Interviewer: What surface of the target does the binder cover?

Designer: The target is a ComF family protein from a Chloroflexota bacterium, possibly just one domain of it. The binder, a nanobody, covers parts of two helices, a short strand bearing an arginine, and neighbouring loops rich in proline, glycine and alanine. All structures and binding changes here are computed predictions, not measurements.

Interviewer: The target sequence is: MRPAGSPADRFLGSDSGTVIGEHLVLAMAALEYEGALRRAMQRLKYGGAARLAGPLAIAALPVLARLLQVSGPAPLVPVPLHPHRLRARGYNQAQLLASALAHGAGLRSLDLLVRTHATERQHRLSRVARLHNLRDAFSMAAEARPPPVVIVVDDILTTSATLEACAGVLRSAGVDRVYGFAIAREV

The starting nanobody is: EVQLVESGGGLVQPGGSLRLSCAASGRTSSISVMAWFRQAPGQEREFVAGILINLGVTLYADSVRGRFTNSRDNSKNTLYLQMNSLRAEDTAVYYCAAETASYTTSTNGGDIFDYWGQGTLVTVSS

Computed backbone of the complex, before any changes:
């Protein structure tokens, strides 16, 4: 996959499922989630180490540049964190990463998406039921006017479900093309 | 504030070449992206080529990759678009656009480029 490869292959591991749900054009992850990276990402997500967003974003910039060759210049849109978790954690790690990536690339980060309160109930559901209920998990921020192309940013790419749900909301709001980007993917 | 002025448009035969220029003036040190867009009659404006100044990376739309070359003269604050192997479908008004480096939590992302030139017409016709 040297010339960029199929980002969906990197996104889904062995299952290409390249455009599951049809809203996401493609997604890329910069690094494999292992070793020192895994420890750093865990500290960012659970350990209160917000300062790690900068170094992690810098490490990911070369891969973001490759995605931008496909998408053209586009603003970054962080996956929103549930308000309950935001209060408990004090920050949204995806927002910190999107902000740091945007700063490094000279692009903008736009908070176009919000997480609805209804999804707190859904976190107690099975994995399959969570996938079905993610369609209602996100909405546009009030009075948002999205640009024609965006890149949705998350910290770790596990499945396409979260990015696809975000892409669906953005496409319904008038975005022409939605791409995904994560610092790390699970291997 | 930044002002952008395009020049170099004109009439050219298919297979020909043109070089567009975009002169930037004002507070140019804050510019983080410079790009060319184009708009043909009855179509939406589309991205053509751009430079991400912080990364030193040039981006191209697939429709122009290999035919157009984007370059920048830092000493003159001028963006160039060398257009080779021109085709009828390249006929459009070409716009220079610039974005200043900023992080924002804004929810309004409609037109993300802060500054636009007036446009220069390129016509490719036999």
């Amino acid at each position: 996959m040297r010339p960029a490869g199929s980002p969906a292959d990197r996104f889904l591991g062995s299952d290409s499922g390249t455009v599951i749900g049809e809203h996401l054009v493609l997604a890329m992850a910069a690094l494999e989630y292992e070793g020192a990276l895994r420890r750093a990402m865990q500290r960012l997500k659970y350990g209160g180490a917000a300062r790690l967003a900068g170094p992690l974003a810098i490490a990911a910039l070369p891969v973001l540049a490759r995605l931008l060759q496909v998408s053209g210049p586009a603003p970054l849109v962080p996956v929103p964190l549930h308000p309950h978790r935001l209060r408990a954690r004090g920050y949204n790690q995806a927002q910190l990463l999107a902000s740091a990536l945007a700063h490094g690339a000279g692009l903008r980060s736009l908070d176009l998406l919000v997480r609805t309160h209804a999804t707190e109930r859904q976190h107690r559901l099975s994995r399959v039921a969570r996938l079905h209920n993610l369609r209602d998990a996100f909405s546009m921020a009030a009075e948002a006017r999205p640009p024609p192309v965006v890149i949705v940013v998350d910290d770790i790419l596990t499945t396409s479900a979260t990015l696809e749900a975000c892409a669906g909301v953005l496409r319904s709001a008038g975005v022409d093309r939605v791409y995904g980007f994560a610092i790390a993917r699970e291997v | 504030e930044v002002q952008l002025v395009e020049s170099g448009g004109g009439l050219v035969q298919p297979g020909g070449s043109l070089r567009l220029s975009c002169a930037a003036s004002g507070r140019t040190s804050s510019i983080s992206v410079m790009a060319w867009f184009r708009q043909a009659p009855g179509q939406e404006r589309e991205f053509v080529a751009g430079i991400l100044i912080n990364l030193g990376v040039t981006l191209y739309a697939d429709s122009v990759r290999g035919r157009f070359t984007n370059s920048r003269d830092n000493s003159k604050n001028t963006l160039y678009l060398q257009m080779n192997s021109l085709r009828a479908e390249d006929t459009a008004v070409y716009y220079c656009a610039a974005e200043t480096a900023s992080y924002t939590t804004s929810t309004n992302g409609g037109d993300i480029f802060d500054y636009w030139g007036q446009g220069t017409l390129v016509t490719v016709s036999s």

Numbering runs sequentially along each chain, without an antibody scheme, and each candidate is compared with the template, the best design so far. Are E to Y at position 99, Y to S at 103 and G to V at 109 together expected to increase affinity?

Designer: No; a large decrease is expected. All three lie in CDR3. In the template, E99 forms a salt bridge with target R108, Y103 rests on target S99, and G109 shares a backbone hydrogen bond with target R145. The candidate cannot be placed reliably, and no one substitution can be blamed.

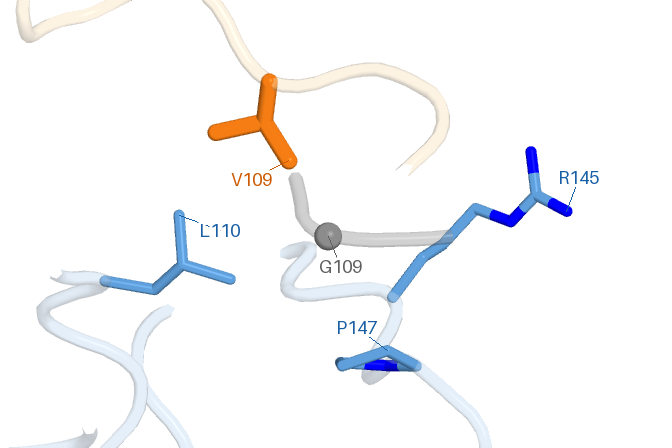
G to V at position 109, overlaid on the template's pose, with the old residue gray, the new one orange, and target L110, R145 and P147 blue. These views use one predicted model apiece and draw its polar contacts as dashes; the discussion ignores those that don't recur across predictions.

Interviewer: Does E to L at position 99 alone retain less affinity than the template?

Designer: Yes, it is predicted to retain far less. Leucine cannot keep the salt bridge to target R108, and no dependable binding arrangement emerges. In this template, the charge pair seems to help anchor CDR3.

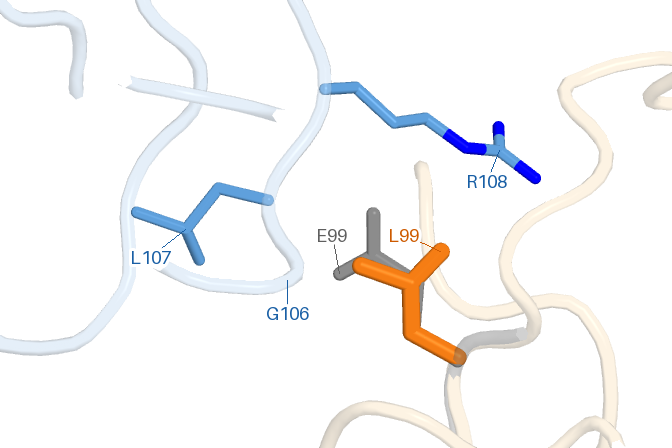
E to L at position 99, overlaid on the template's pose beside target G106, L107 and R108.

Interviewer: Does Y to R at position 103 tighten or loosen the modelled complex?

Designer: It loosens it greatly. The ring lying against target S99 gives way to a flexible, positive side chain. Repulsion from nearby target R108 is plausible, but the pose is too uncertain to tell.

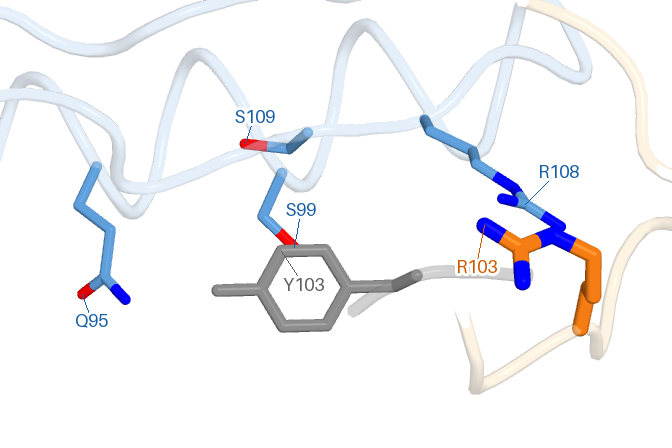
Y to R at position 103, overlaid on the template's pose near target Q95, S99, R108 and S109.

Interviewer: How does L to R at position 59 fare against the template?

Designer: Far worse, by prediction. This CDR2 leucine nestles against target L68, Q69, G72 and P73. With arginine the binder finds no convincing placement, probably because a long, charged group fits this largely nonpolar patch poorly.

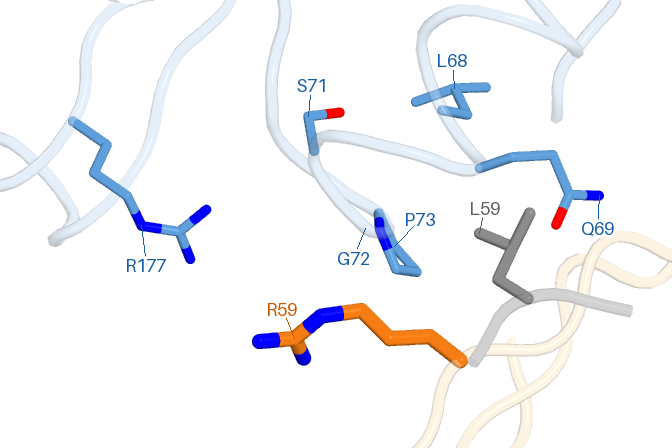
L to R at position 59, with target L68, Q69, G72, P73 and R177.

Interviewer: I'm curious whether G to W at position 109 leaves the target bound more firmly.

Designer: No, about as firmly in the model. Tryptophan lies against target L110, L112 and A144, but binder positions 109 and 107 both lose their backbone hydrogen bonds to target R145. Gain and loss may cancel, and the template keeps glycine.

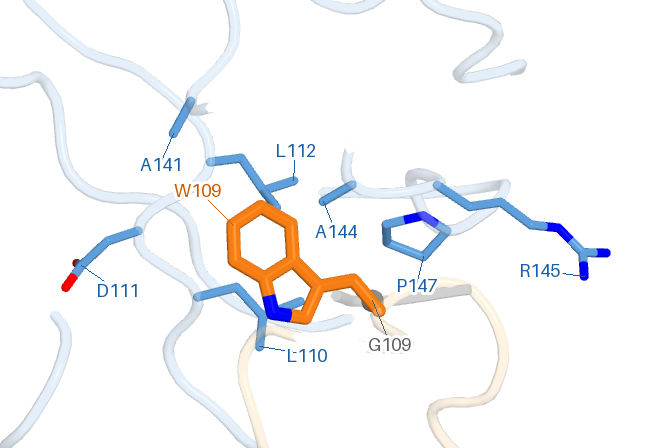
G to W at position 109, with target L110, L112, A144 and R145.

Interviewer: Is G to A at position 109 expected to increase affinity?

Designer: No; a large decrease is expected, with no trustworthy pose. Perhaps a side chain here disturbs the backbone pairing with target R145, and alanine, unlike tryptophan, is too small to compensate through new packing.

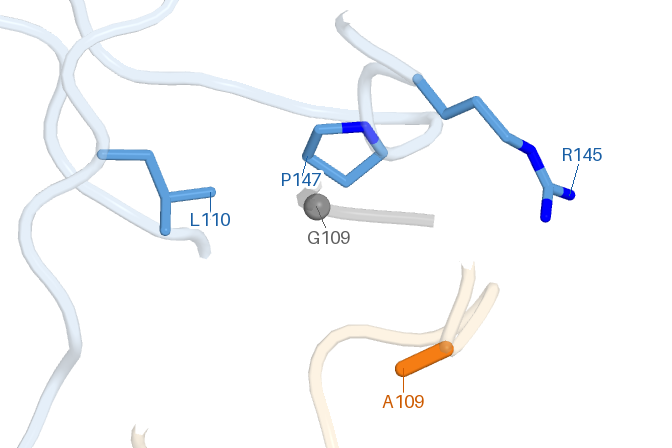
G to A at position 109, overlaid on the template's pose near target L110, R145 and P147.

Interviewer: Does the candidate with N to Y at position 54, T to F at 107 and I to S at 112 retain less affinity?

Designer: Yes, far less is predicted. In the template, N54 hydrogen-bonds to the backbone of target H103, T107 meets target A144 and R145, and I112 covers target P75 and P147. New rings might crowd the interface, and serine offers little to the prolines, but with the pose unresolved these effects cannot be separated.

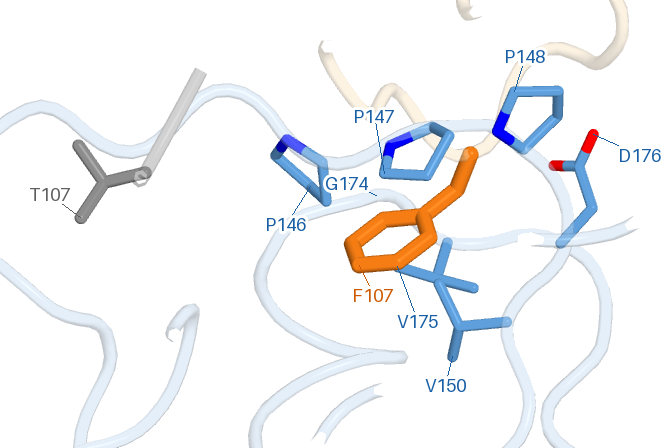
T to F at position 107, overlaid on the template's pose near target P146, P147, P148 and D176.

Interviewer: In the model, does T to S at position 104 tighten or loosen the complex?

Designer: It tightens it, and S104 joins the template. Either residue only grazes target S109 from CDR3, so the contacts do not explain the gain.

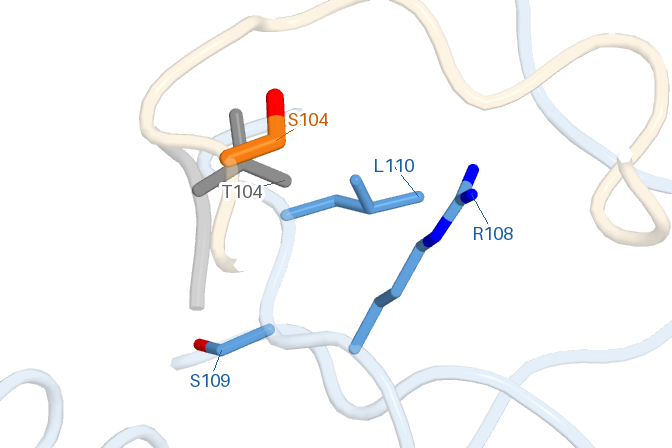
T to S at position 104, with target R108, S109 and L110.

Interviewer: How does T to N at position 58 fare?

Designer: It is predicted to fare better, and is carried forward too. Both residues hydrogen-bond to target Q69 through the CDR2 backbone, which leaves the advantage of asparagine unexplained.

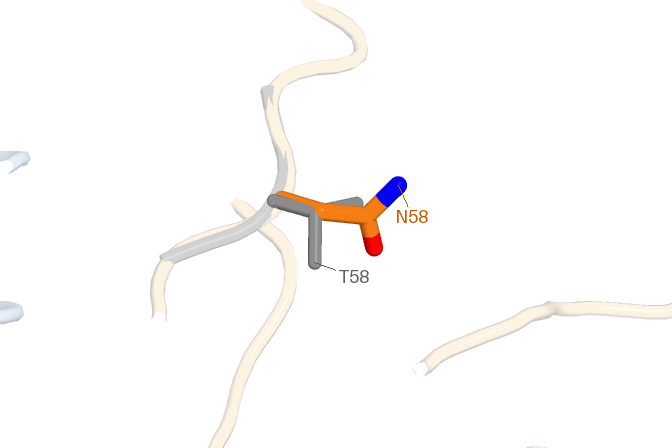
T to N at position 58, with no target residue near enough to draw.

Interviewer: Does L to W at position 59 leave the target bound more firmly?

Designer: No, much less firmly in the prediction, and the binder's placement becomes doubtful. Tryptophan is hydrophobic but probably too bulky for leucine's place between target L68 and P73. Taken with the arginine result, this suggests that shape matters as well as polarity.

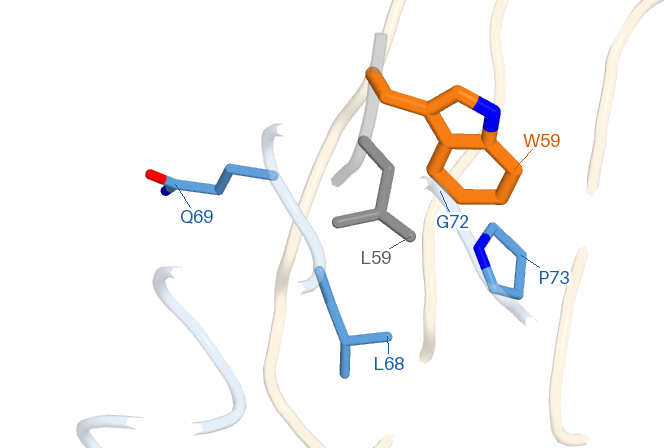
L to W at position 59, with target L68, Q69, G72 and P73.

Interviewer: Is D to L at position 114 expected to raise affinity?

Designer: No; a steep drop is expected. This CDR3 aspartate makes its own salt bridge with target R108, and with leucine there is no reliable pose. Binder E99 is still present, but apparently cannot make up for the loss.

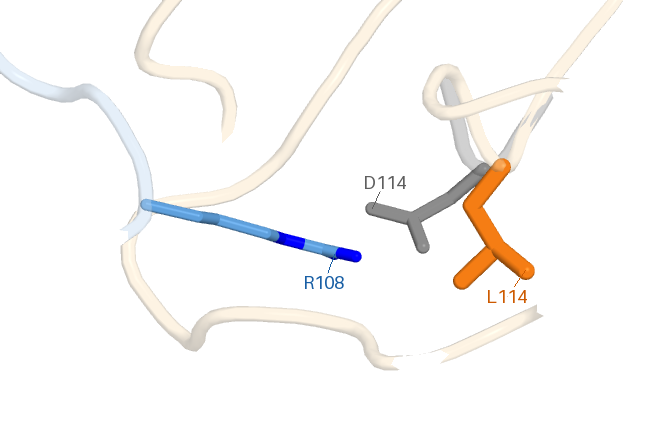
D to L at position 114, overlaid on the template's pose beside target R108.

Interviewer: Does combining N to L at position 54, E to L at 99 and I to L at 112 leave less affinity than the template has?

Designer: No, the candidate is predicted to hold more, and all three enter the template. Position 54 trades its contacts with target H103 and A105 for packing against target G106. L99 gives up the salt bridge and lies along target L107 and R108. Position 112 shifts from target P75 and P147 to P73, A74, P75 and R108. Meanwhile, binder T107 lets go of target A144 and R145.

Interviewer: How does that square with the earlier leucine at 99?

Designer: Arginine has a hydrocarbon stem as well as a charged tip. Binder L99 and L112 may together cover the stem of target R108 while binder D114 pairs with the tip. That is an inference, since positions 54, 58 and 104 also differ from the earlier candidate, and no single substitution earns the credit.

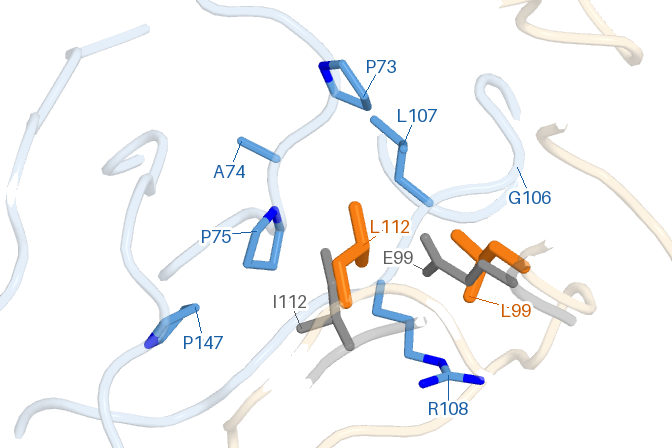
I to L at position 112 and E to L at 99, with target P73, A74, P75, L107 and R108.

Interviewer: Does L to V at position 52 tighten or loosen the computed complex?

Designer: It loosens it greatly. This CDR2 leucine brushes target L68, A105 and L107, whereas valine just reaches A105. Binder L55 gains contact with target A65, but binder L54 leaves target G106 and binder N58 loses its bond to target Q69. L52 may therefore hold its neighbours in position.

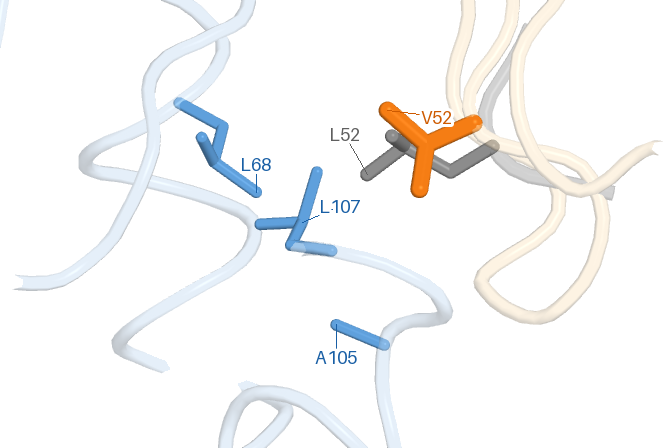
L to V at position 52, with target L68, A105 and L107.

Interviewer: Briefly, how does F to V at position 113 fare?

Designer: Much worse, according to the prediction. The CDR3 phenylalanine sits against target P73, and aromatic rings pair well with proline. Valine makes no lasting contact, and binder L59 also loses touch with target G72, suggesting that the ring supports the surrounding patch.

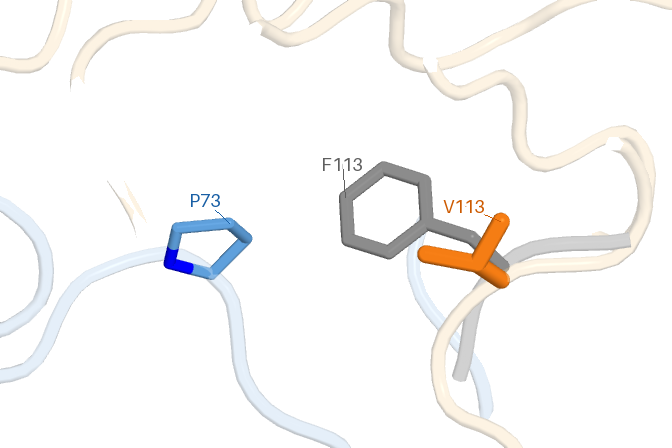
F to V at position 113, with target P73.

Interviewer: I wonder whether N to T at position 58, T to S at 105 and L to I at 112 leave the target bound more firmly.

Designer: No, less firmly as modelled. T58 loses the hydrogen bond to target Q69, S105 keeps only a faint contact with target D111, and I112 returns to target P75 and P147. Binder T107 regains its bond to target R145, and binder E44 no longer sits near the like charge of target D176, yet these apparent benefits seem insufficient. No substitution is isolated here.

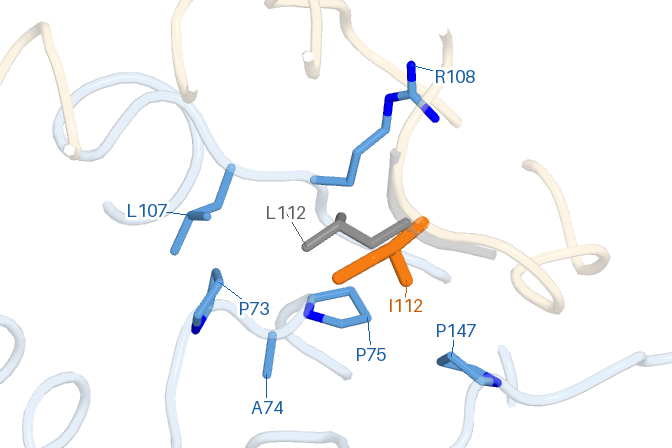
L to I at position 112, with target P73, A74, P75, R108 and P147.

Interviewer: Are L to N at position 54, S to T at 104 and L to I at 112 expected to increase affinity?

Designer: No; a large decrease is expected. N54 recovers its bond to target H103, T104 still only skims target S109, and I112 lacks leucine's packing with target P73, A74 and R108. Binder L99 is again without the other two leucines, which fits the idea that it depends on its surroundings, although the reversal at 104 may also contribute.

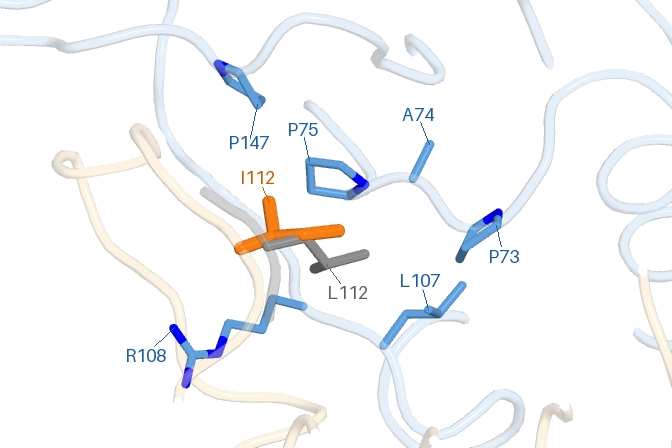
L to I at position 112, with target P73, P75, L107, R108 and P147.

Interviewer: Does S to I at position 32 retain less affinity than the template?

Designer: Yes, far less is predicted. This CDR1 serine sits against target G106 and hydrogen-bonds to its backbone. Isoleucine has no hydroxyl and adds bulk, which may be why no credible pose appears.

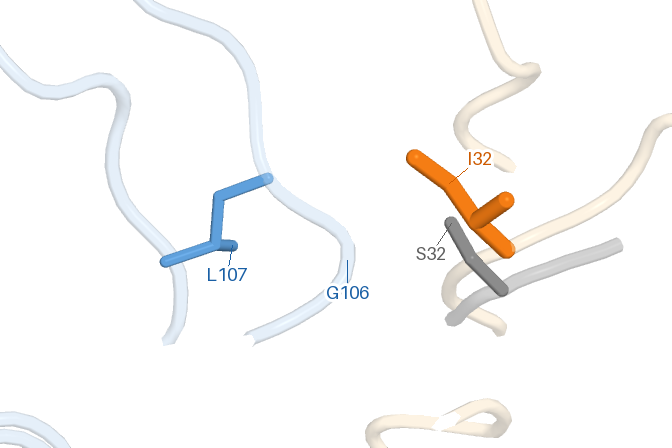
S to I at position 32, with target G106 and L107.

Interviewer: Which design is best overall?

Designer: The one with N to L at position 54, T to N at 58, E to L at 99, T to S at 104 and I to L at 112. It is predicted to bind far better than the starting nanobody, with a confidently modelled interface.

Its sequence is: EVQLVESGGGLVQPGGSLRLSCAASGRTSSISVMAWFRQAPGQEREFVAGILILLGVNLYADSVRGRFTNSRDNSKNTLYLQMNSLRAEDTAVYYCAALTASYSTSTNGGDLFDYWGQGTLVTVSS

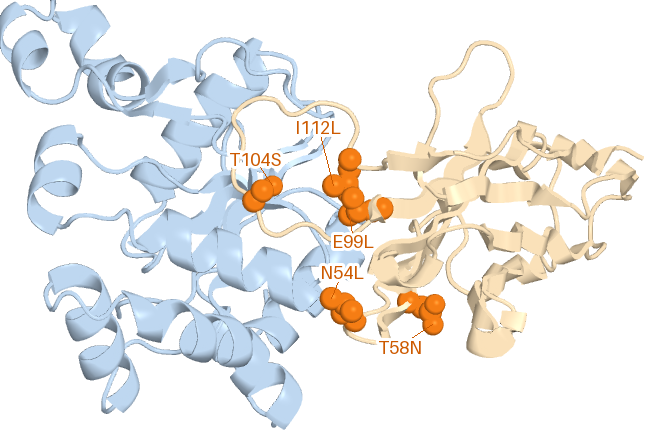
The whole final complex, with the target pale blue, the binder pale orange, and side chains that differ from the start as orange spheres.

Interviewer: What does this target want from a binder?

Designer: The predictions favor closely fitted nonpolar side chains around a few polar anchors. The target loop from G72 to P75 takes binder F47, L59, L112 and F113. Target R108 suits a negative charge at binder 114, with leucines at 99 and 112 alongside, and those leucines are supported as a set with L54. Target G106 suits a small hydrogen-bonding residue at binder 32. The predictions also prefer binder L52, N58, Y103 and S104, though direct contacts explain these less well, and glycine at 109, where only tryptophan does about as well among the replacements tried.

They disfavor arginine or tryptophan at binder 59, arginine at 103, alanine at 109, isoleucine at 32, shrinking 52 or 113 to valine, removing the charge at 114, and putting leucine at 99 without the accompanying substitutions.